# Fitting a minibinder to a DUF2203 family protein

The starting design was a helical minibinder of 65 residues, set against a DUF2203 family protein from Myxococcota.

Target sequence, possibly a single domain: MTRTFTLAEANALIPQVAAILGRSVQLLGRAQAIARQLAEAGVHPTEEGVPPDEDELPEDRPELADALQKAILLGDTAIEQGRLLESMGVVIQDLERGRVAFRSVIDGQREVFLSWQLGERQITHFHEAHAAFVDRRPIEGHSFFRSRQLVPPRDHD

Starting binder: REREREREREREILRYMRAILFRRPAFGGSSEEFSKALAELFEAWRTGEASTEELREIVREFMRQ

Backbone model:
């Protein structure tokens, strides 16, 4: 089920989203730093992206096994934080830069993304569904609605 | 049984996300391309609609960079 938000609903989630996203970004960065160290030591995923097994690591470099285990744990944890955001209806657009979006309906007309980036106090911009973050526009002059999931109202109401 | 299929799919998507993460240091493309691949995997996870082959193609395209 695809959740849509009013501006007020999305802004109300920002404190939680900031905490979760901030943790995910930090954990991802730590995992990638270790993955870089592993790559420098010749430890690479297969062509299909599978990380190597511990017993494929050089026996004279036991610290590489510890690094691999840590990188997997940090990466998995970062991904789980991202899953939590997705379960709240938040769309992750750029995890490295901390960019997310909330689906909304601009002026009652069409679905757009309310755009937010880690470090911003609240939502100030939106972009079209097909546009990039860098093409986002200010929200001023617009109203933002939930999608309707309604059967049309009956005549006497 | 439905729960078992859902767990298996979640494990598969997690494996693909790990693959992209571990490839990141050697990835020749841009940060935007990395972010796009990861976002596509999150979307596939959220919707549950992507086939295994569609998921593999996301990873395959990323690995070509």
């Amino acid at each position: 089920m695809t959740r849509t938000f009013t501006l007020a609903e999305a802004n109300a989630l920002i404190p939680q989203v900031a905490a979760i996203l901030g943790r995910s970004v930090q954990l991802l960065g730590r995992a990638q730093a270790i993955a870089r160290q592993l790559a420098e030591a010749g430890v690479h995923p297969t062509e299909e992206g599978v990380p190597p097994d511990e017993d494929e690591l050089p026996e004279d470099r036991p610290e590489l096994a510890d690094a691999l285990q840590k990188a997997i744990l940090l990466g998995d944890t970062a991904i789980e934080q991202g899953r939590l955001l997705e379960s709240m209806g938040v769309v992750i657009q750029d995890l490295e830069r901390g960019r997310v979006a909330f689906r909304s309906v601009i002026d009652g007309q069409r679905e757009v993304f309310l755009s937010w980036q880690l470090g911003e106090r609240q939502i100030t911009h939106f972009h079209e569904a097909h546009a990039a973050f860098v093409d986002r526009r200010p929200i001023e002059g617009h109203s933002f609605f939930r999608s309707r999931q309604l059967v049309p109202p009956r005549d006497h109401d | 049984r439905e729960r078992e299929r859902e767990r298996e799919r979640e494990r598969e998507i997690l494996r693909y996300m790990r693959a992209i993460l571990f490839r990141r240091p050697a990835f020749g493309g841009s940060s935007e391309e990395f972010s796009k691949a990861l976002a596509e995997l999150f979307e596939a996870w959220r919707t549950g609609e992507a086939s295994t082959e569609e998921l593999r193609e996301i990873v395959r395209e990323f690995m070509r960079q």

The binder engaged mainly through its first two helices. On the first, L21 and F22 lay against a largely nonpolar target surface that included L28, A31, L68 and I72, while R18 paired with target D76. On the second, L38 touched target L95, and F42 rested against target I79, I92 and their neighbours.

All structures and binding effects described here were computed, and however plausible, none was measured. Each step was compared with the baseline, the best design up to that point.

## Step 1. Positions 21 and 57

L to I at position 21, together with E to R at position 57, gave a large predicted gain. Binder L21 had touched target L28, A31 and G75, whereas I21 bridged L28 and I79. Binder F22 also reached target A35. Isoleucine branches nearer the backbone and may have fitted this nonpolar patch better. Position 57, in the third helix, made no lasting target contact in either form, but its charge reversal cannot be ruled out as a contributor. Both edits entered the baseline.

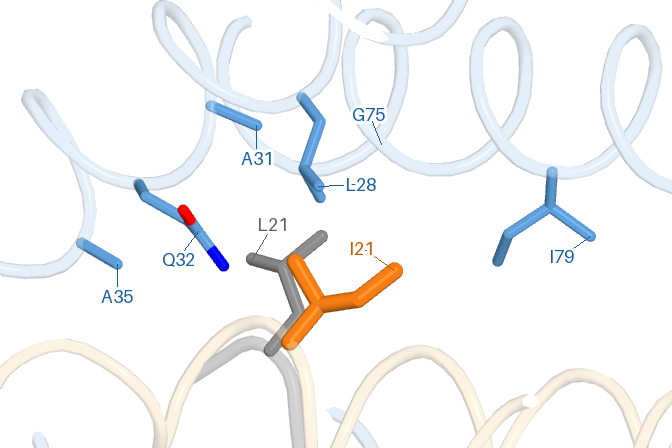
L to I at position 21 near target L28, A31, G75 and I79, with the old side chain gray, the new one orange and target residues blue. The close-ups each come from a single predicted structure, whose polar contacts are dashed; the text counts only contacts that most of the models share.

## Step 2. Position 63

M to L at position 63 was predicted to diminish binding. In the third helix, methionine had lain against P45 and T46 of a target loop; leucine met E48 and G49 instead. Binder V59 and R60 both lost target E47, the latter giving up a salt bridge. The branched side chain may have seated the helix less well against the loop. M63 stayed.

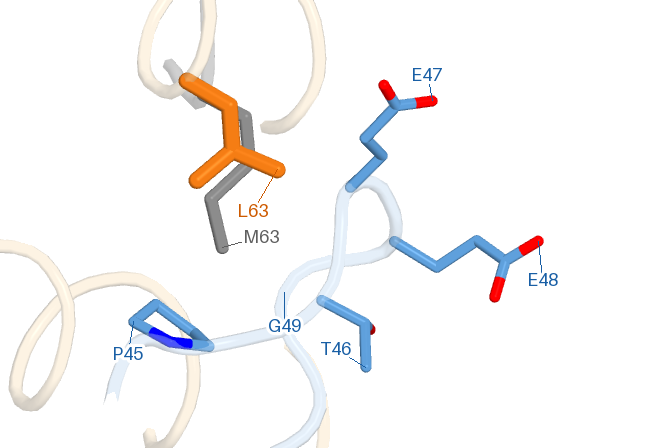
M to L at position 63 beside target residues P45 to G49.

## Step 3. Position 21

With I to F at position 21, the design scored far below the baseline. The ring kept target L28 and I79 and added G75, but binder F22 lost target A35 and binder P25 lost target Q32. It was probably too bulky for the site and displaced its neighbours, so I21 was retained.

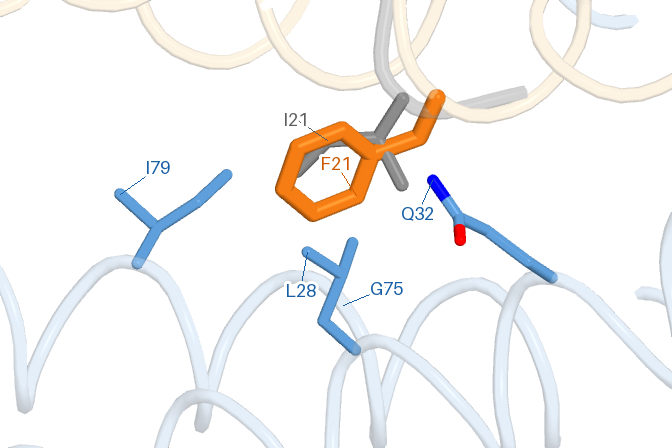
I to F at position 21 among target L28, Q32, G75 and I79.

## Step 4. Positions 17, 18 and 38

M to L at position 17, R to Q at position 18 and L to E at position 38 were predicted to destabilize the complex severely. No reliable binding arrangement emerged. In the baseline, binder M17 touched target I79, R18 paired with target D76, and L38 lay on target L95. Losing a salt bridge and putting charge on a nonpolar contact could both have hurt, but the effects were inseparable. All were discarded.

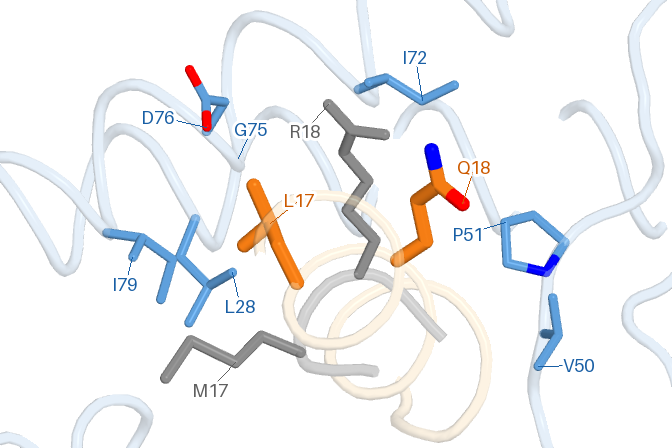
R to Q at position 18 and M to L at position 17, near target V50, I72, D76 and I79.

## Step 5. Position 22

The predicted effect of F to Y at position 22 was strongly negative. Tyrosine kept target A35, P45, P51 and L68 and reached P52, but lost A71 and I72. Its hydroxyl adds length and needs a polar partner, which may have shifted the ring away from that nonpolar target helix. F22 remained.

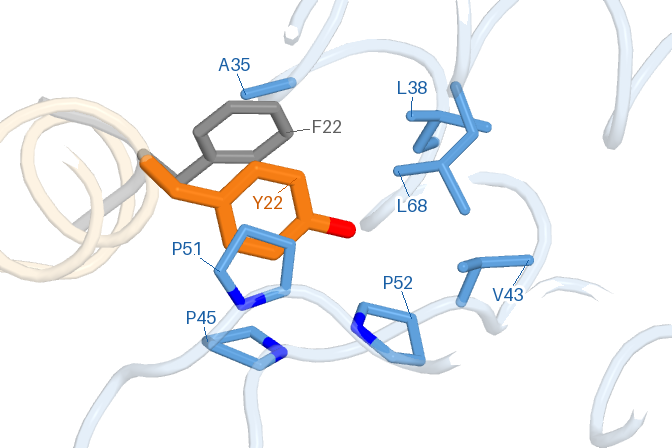
F to Y at position 22 among target A35, P45, P51, P52 and L68.

## Step 6. Positions 15 and 59

R to Y at position 15 and V to G at position 59 brought a large predicted loss. Binder R15 had hydrogen-bonded to the backbone of target E48; tyrosine lay against V50 instead. Glycine gave up the contact of binder V59 with target E47, and binder R60 lost its salt bridge there. A looser hold on this acidic loop, or a third helix weakened by glycine, could explain the result. Neither edit was kept.

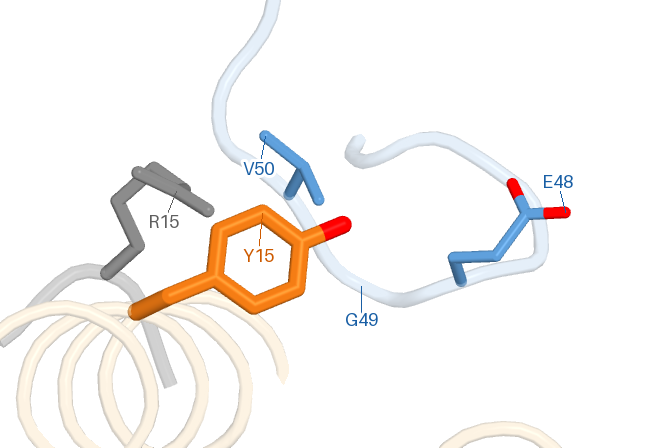
R to Y at position 15 beside target E48, G49 and V50.

## Step 7. Position 25

P to G at position 25 was predicted to boost binding. Proline, near the end of the first helix, had pressed against target Q32, A35 and R36, which glycine only grazed. However, binder R18 gained target I72, A26 met target P45, and R23 hydrogen-bonded to the backbone of target E47, although binder F22 and R24 lost some packing. Removing the rigid ring plausibly let the segment settle differently. G25 joined the baseline.

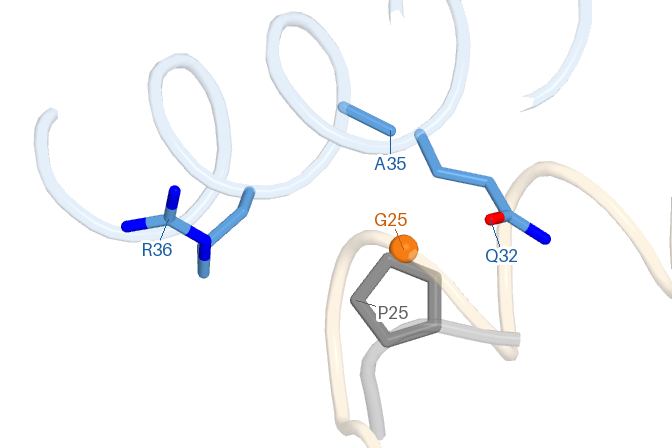
P to G at position 25 facing target Q32, A35 and R36.

## Step 8. Position 32

E to D at position 32 left predicted binding essentially unchanged. The shorter acid, in the second helix, preserved the salt bridge with target R97 but sat near the like-charged target D94, and binder S31 lost its hydrogen bond to R97. These shifts apparently mattered little, and E32 stayed.

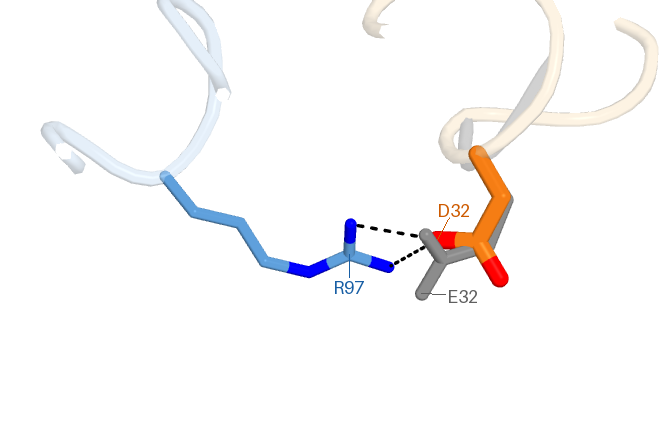
E to D at position 32 beside target R97.

## Step 9. Positions 18, 21 and 35

A variant with R to A at position 18, I to V at position 21 and S to R at position 35 scored far below the baseline. It could not be placed dependably on the target. Alanine could not pair with target D76, valine offered less bulk to target L28 and I79, and arginine replaced a small hydrogen-bonding partner of target D94. Any of these might have been responsible, and none was adopted.

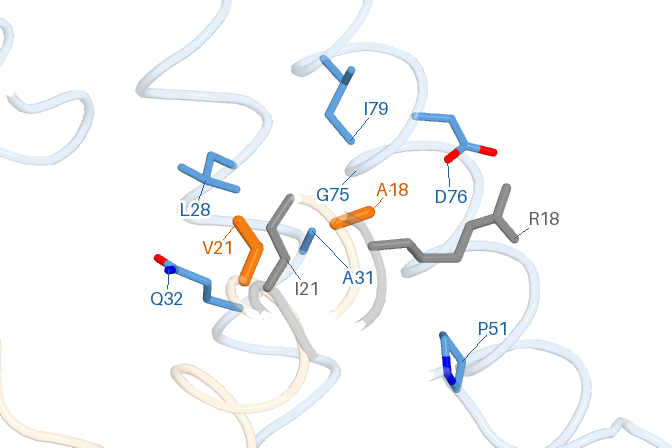
I to V at position 21 and R to A at position 18, near target L28, P51, D76 and I79.

## Step 10. Positions 18, 21 and 22

R to Y at position 18, I to V at position 21 and F to A at position 22 were predicted to diminish binding sharply. The model found no convincing way to seat this variant. The edits removed the charge facing target D76, trimmed the side chain on target L28 and I79, and deleted the ring against target L68, A71 and I72. Together they probably stripped the first helix of its main anchors. The baseline stood.

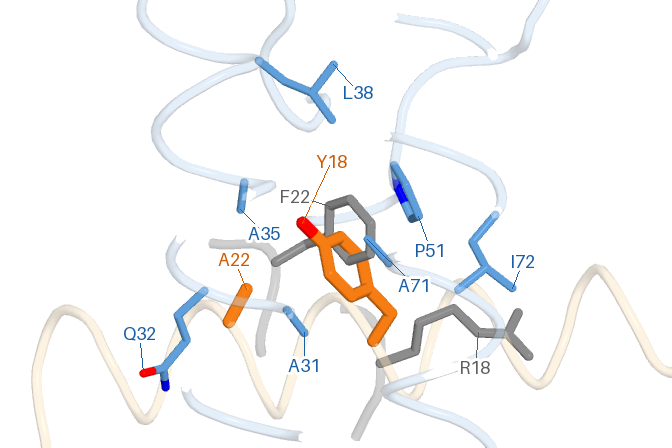
R to Y at position 18 and F to A at position 22, near target A35, P51, A71 and I72.

## Step 11. Positions 27 and 38

For F to M at position 27 with L to E at position 38, the predicted effect was strongly negative. Methionine gave up the ring's contacts with target H44 and P45. Glutamate still touched target L95 and hydrogen-bonded to its backbone, while binder F42 lost target I79. That hydrogen bond may not have repaid the cost of drawing a charge out of water, though the edits could not be judged separately. Both were dropped.

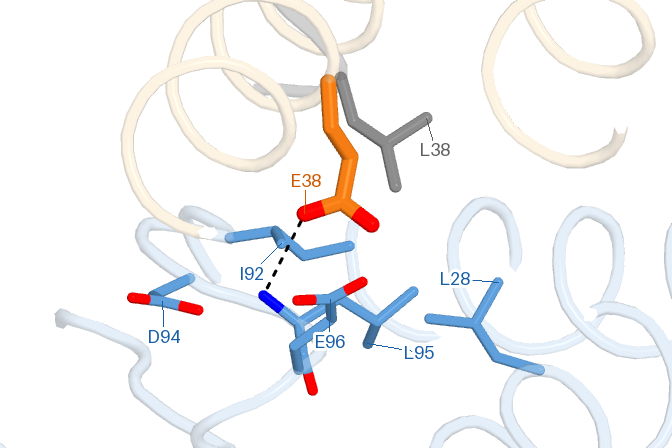
L to E at position 38 near target L28, I92, D94, L95 and E96.

## Step 12. Position 31

S to R at position 31 scored level with the baseline. Serine had hydrogen-bonded to target E96 and R97. Arginine formed a salt bridge with E96 but also lay against the positive R97, so attraction and repulsion may have cancelled. S31 was retained.

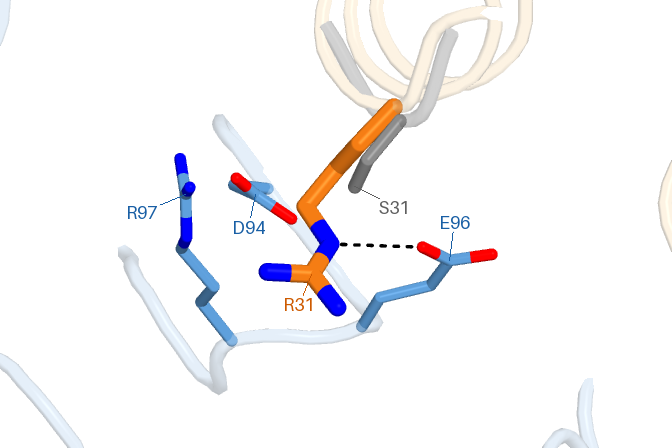
S to R at position 31 beside target D94, E96 and R97.

## Step 13. Positions 27 and 32

F to V at position 27 and E to S at position 32 produced no clear predicted change. Valine lost target H44 and P45, and serine gave up the salt bridge with target R97. Binder F22 moved from target A71 and I72 toward L38, P45 and P52. The lost contacts were apparently dispensable or compensated, which also pointed toward E38 as the likelier problem in step 11. Neither edit was carried forward.

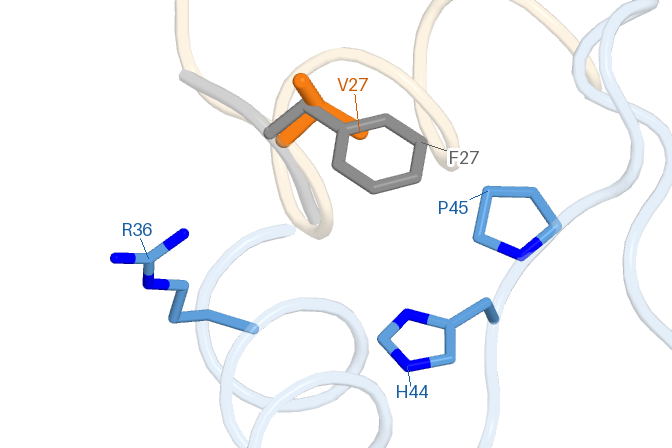
F to V at position 27 near target R36, H44 and P45.

## Step 14. Positions 22 and 23

A large predicted loss followed F to M at position 22 and R to E at position 23. The bound arrangement became too uncertain to read. Methionine replaced a broad ring with a flexible chain, and glutamate put negative charge where arginine had bonded to the backbone of target E47, in an acidic loop. Poorer filling and repulsion were both plausible causes. The baseline was unchanged.

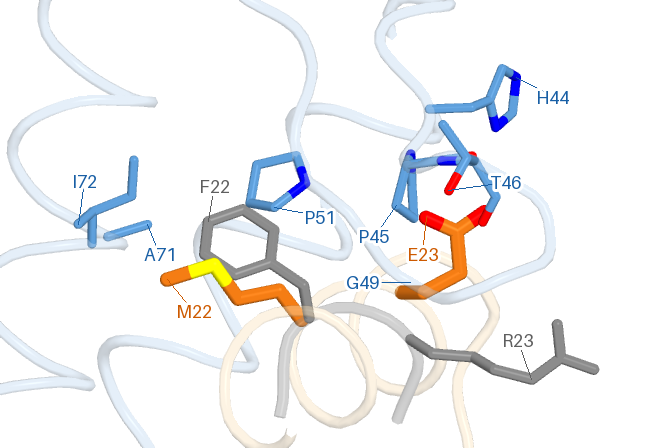
F to M at position 22 and R to E at position 23, laid onto the baseline's pose near target P45, T46, A71 and I72.

## Step 15. Positions 10, 17 and 26

E to A at position 10, M to A at position 17 and A to G at position 26 were predicted to leave binding about the same. The salt bridge from binder E10 to target R83 disappeared, but A17 still touched target I79. G26 left target P45 and merely brushed A35, R36 and A39. New packing, including binder L14 on target D76 and I21 on target G75, may have offset the losses. The edits were not kept.

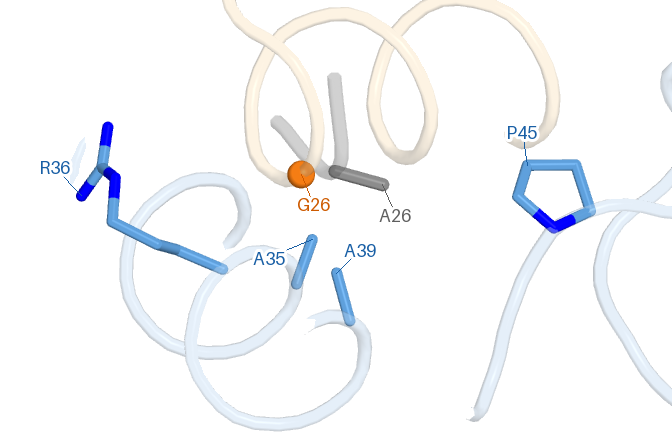
A to G at position 26 near target A35, R36, A39 and P45.

## Step 16. Positions 19, 27 and 45

A to F at position 19, F to Y at position 27 and W to L at position 45 were predicted to stabilize the complex. Binder A19 had touched only target G49, whereas F19 spread over P45, T46 and E47. Y27 kept its packing on target H44 and P45 and added a hydrogen bond to H44. In the second helix, L45 retained target R83 but lost E86. Fuller coverage of the target loop was a plausible explanation, though no edit could be credited alone. All entered the baseline.

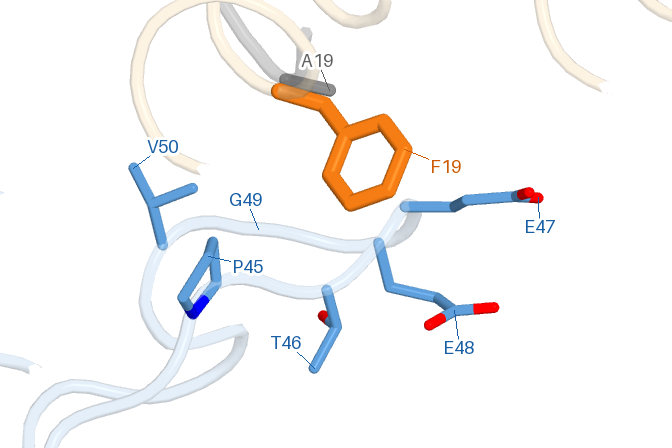
A to F at position 19 beside target residues P45 to V50.

## Step 17. Position 31

The predicted effect of S to P at position 31 was neutral. Proline lost serine's hydrogen bonds to target E96 and R97 and scarcely reached either residue. As in step 12, this position seemed tolerant, perhaps because water competes for such polar contacts. S31 stayed.

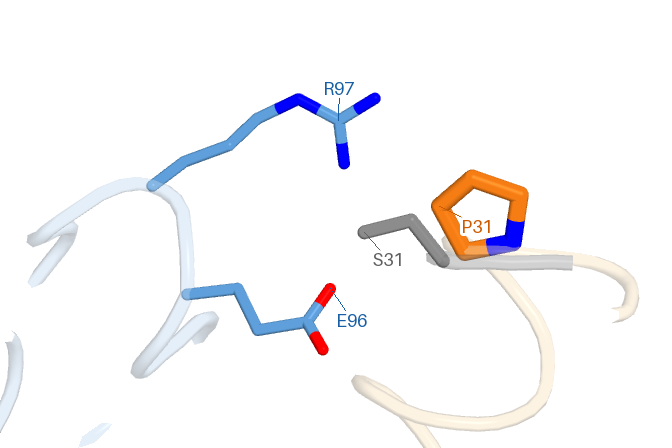
S to P at position 31 beside target E96 and R97.

## The final design

The best design overall came from step 16. It scored far above the start and had a confidently predicted interface. It carried F19, I21, G25, Y27, L45 and R57, and its G25 backbone hydrogen-bonded to target R36.

Final binder: REREREREREREILRYMRFIIFRRGAYGGSSEEFSKALAELFEALRTGEASTEELRRIVREFMRQ

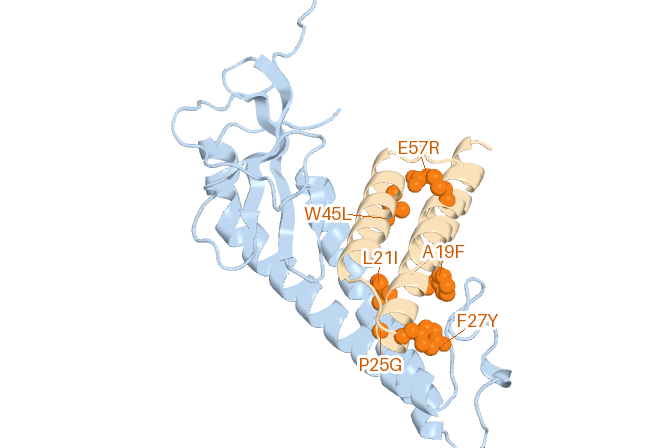
The final complex, with the target pale blue, the binder pale orange and side chains that differ from the start as orange spheres.

## What this target wants

The predictions favored a closely fitted nonpolar centre: isoleucine at binder position 21 against target L28 and I79, and phenylalanine at position 22 against target A35, P45, L68, A71 and I72. On the second helix, binder L38 covered target L95, and F42, never edited, lay against target I79 and I92. Binder R18 paired with target D76; every variant lacking it fared far worse in the predictions, though always with other edits present.

Around this centre, the predictions favored glycine over proline at binder position 25 and methionine over leucine at 63. Aromatic residues at 19 and 27, covering the target loop from H44 to E47, were favored as a set with leucine at 45. Binder positions 31 and 32 tolerated change, as did 10, 17 and 26 when trimmed together.

The predictions argued most clearly against phenylalanine at binder position 21 and tyrosine at 22. Combined edits also cautioned against acids at 23 or 38, and against losing R15 and V59 together. Throughout, fit and chemical match appeared to matter more than simply adding contacts.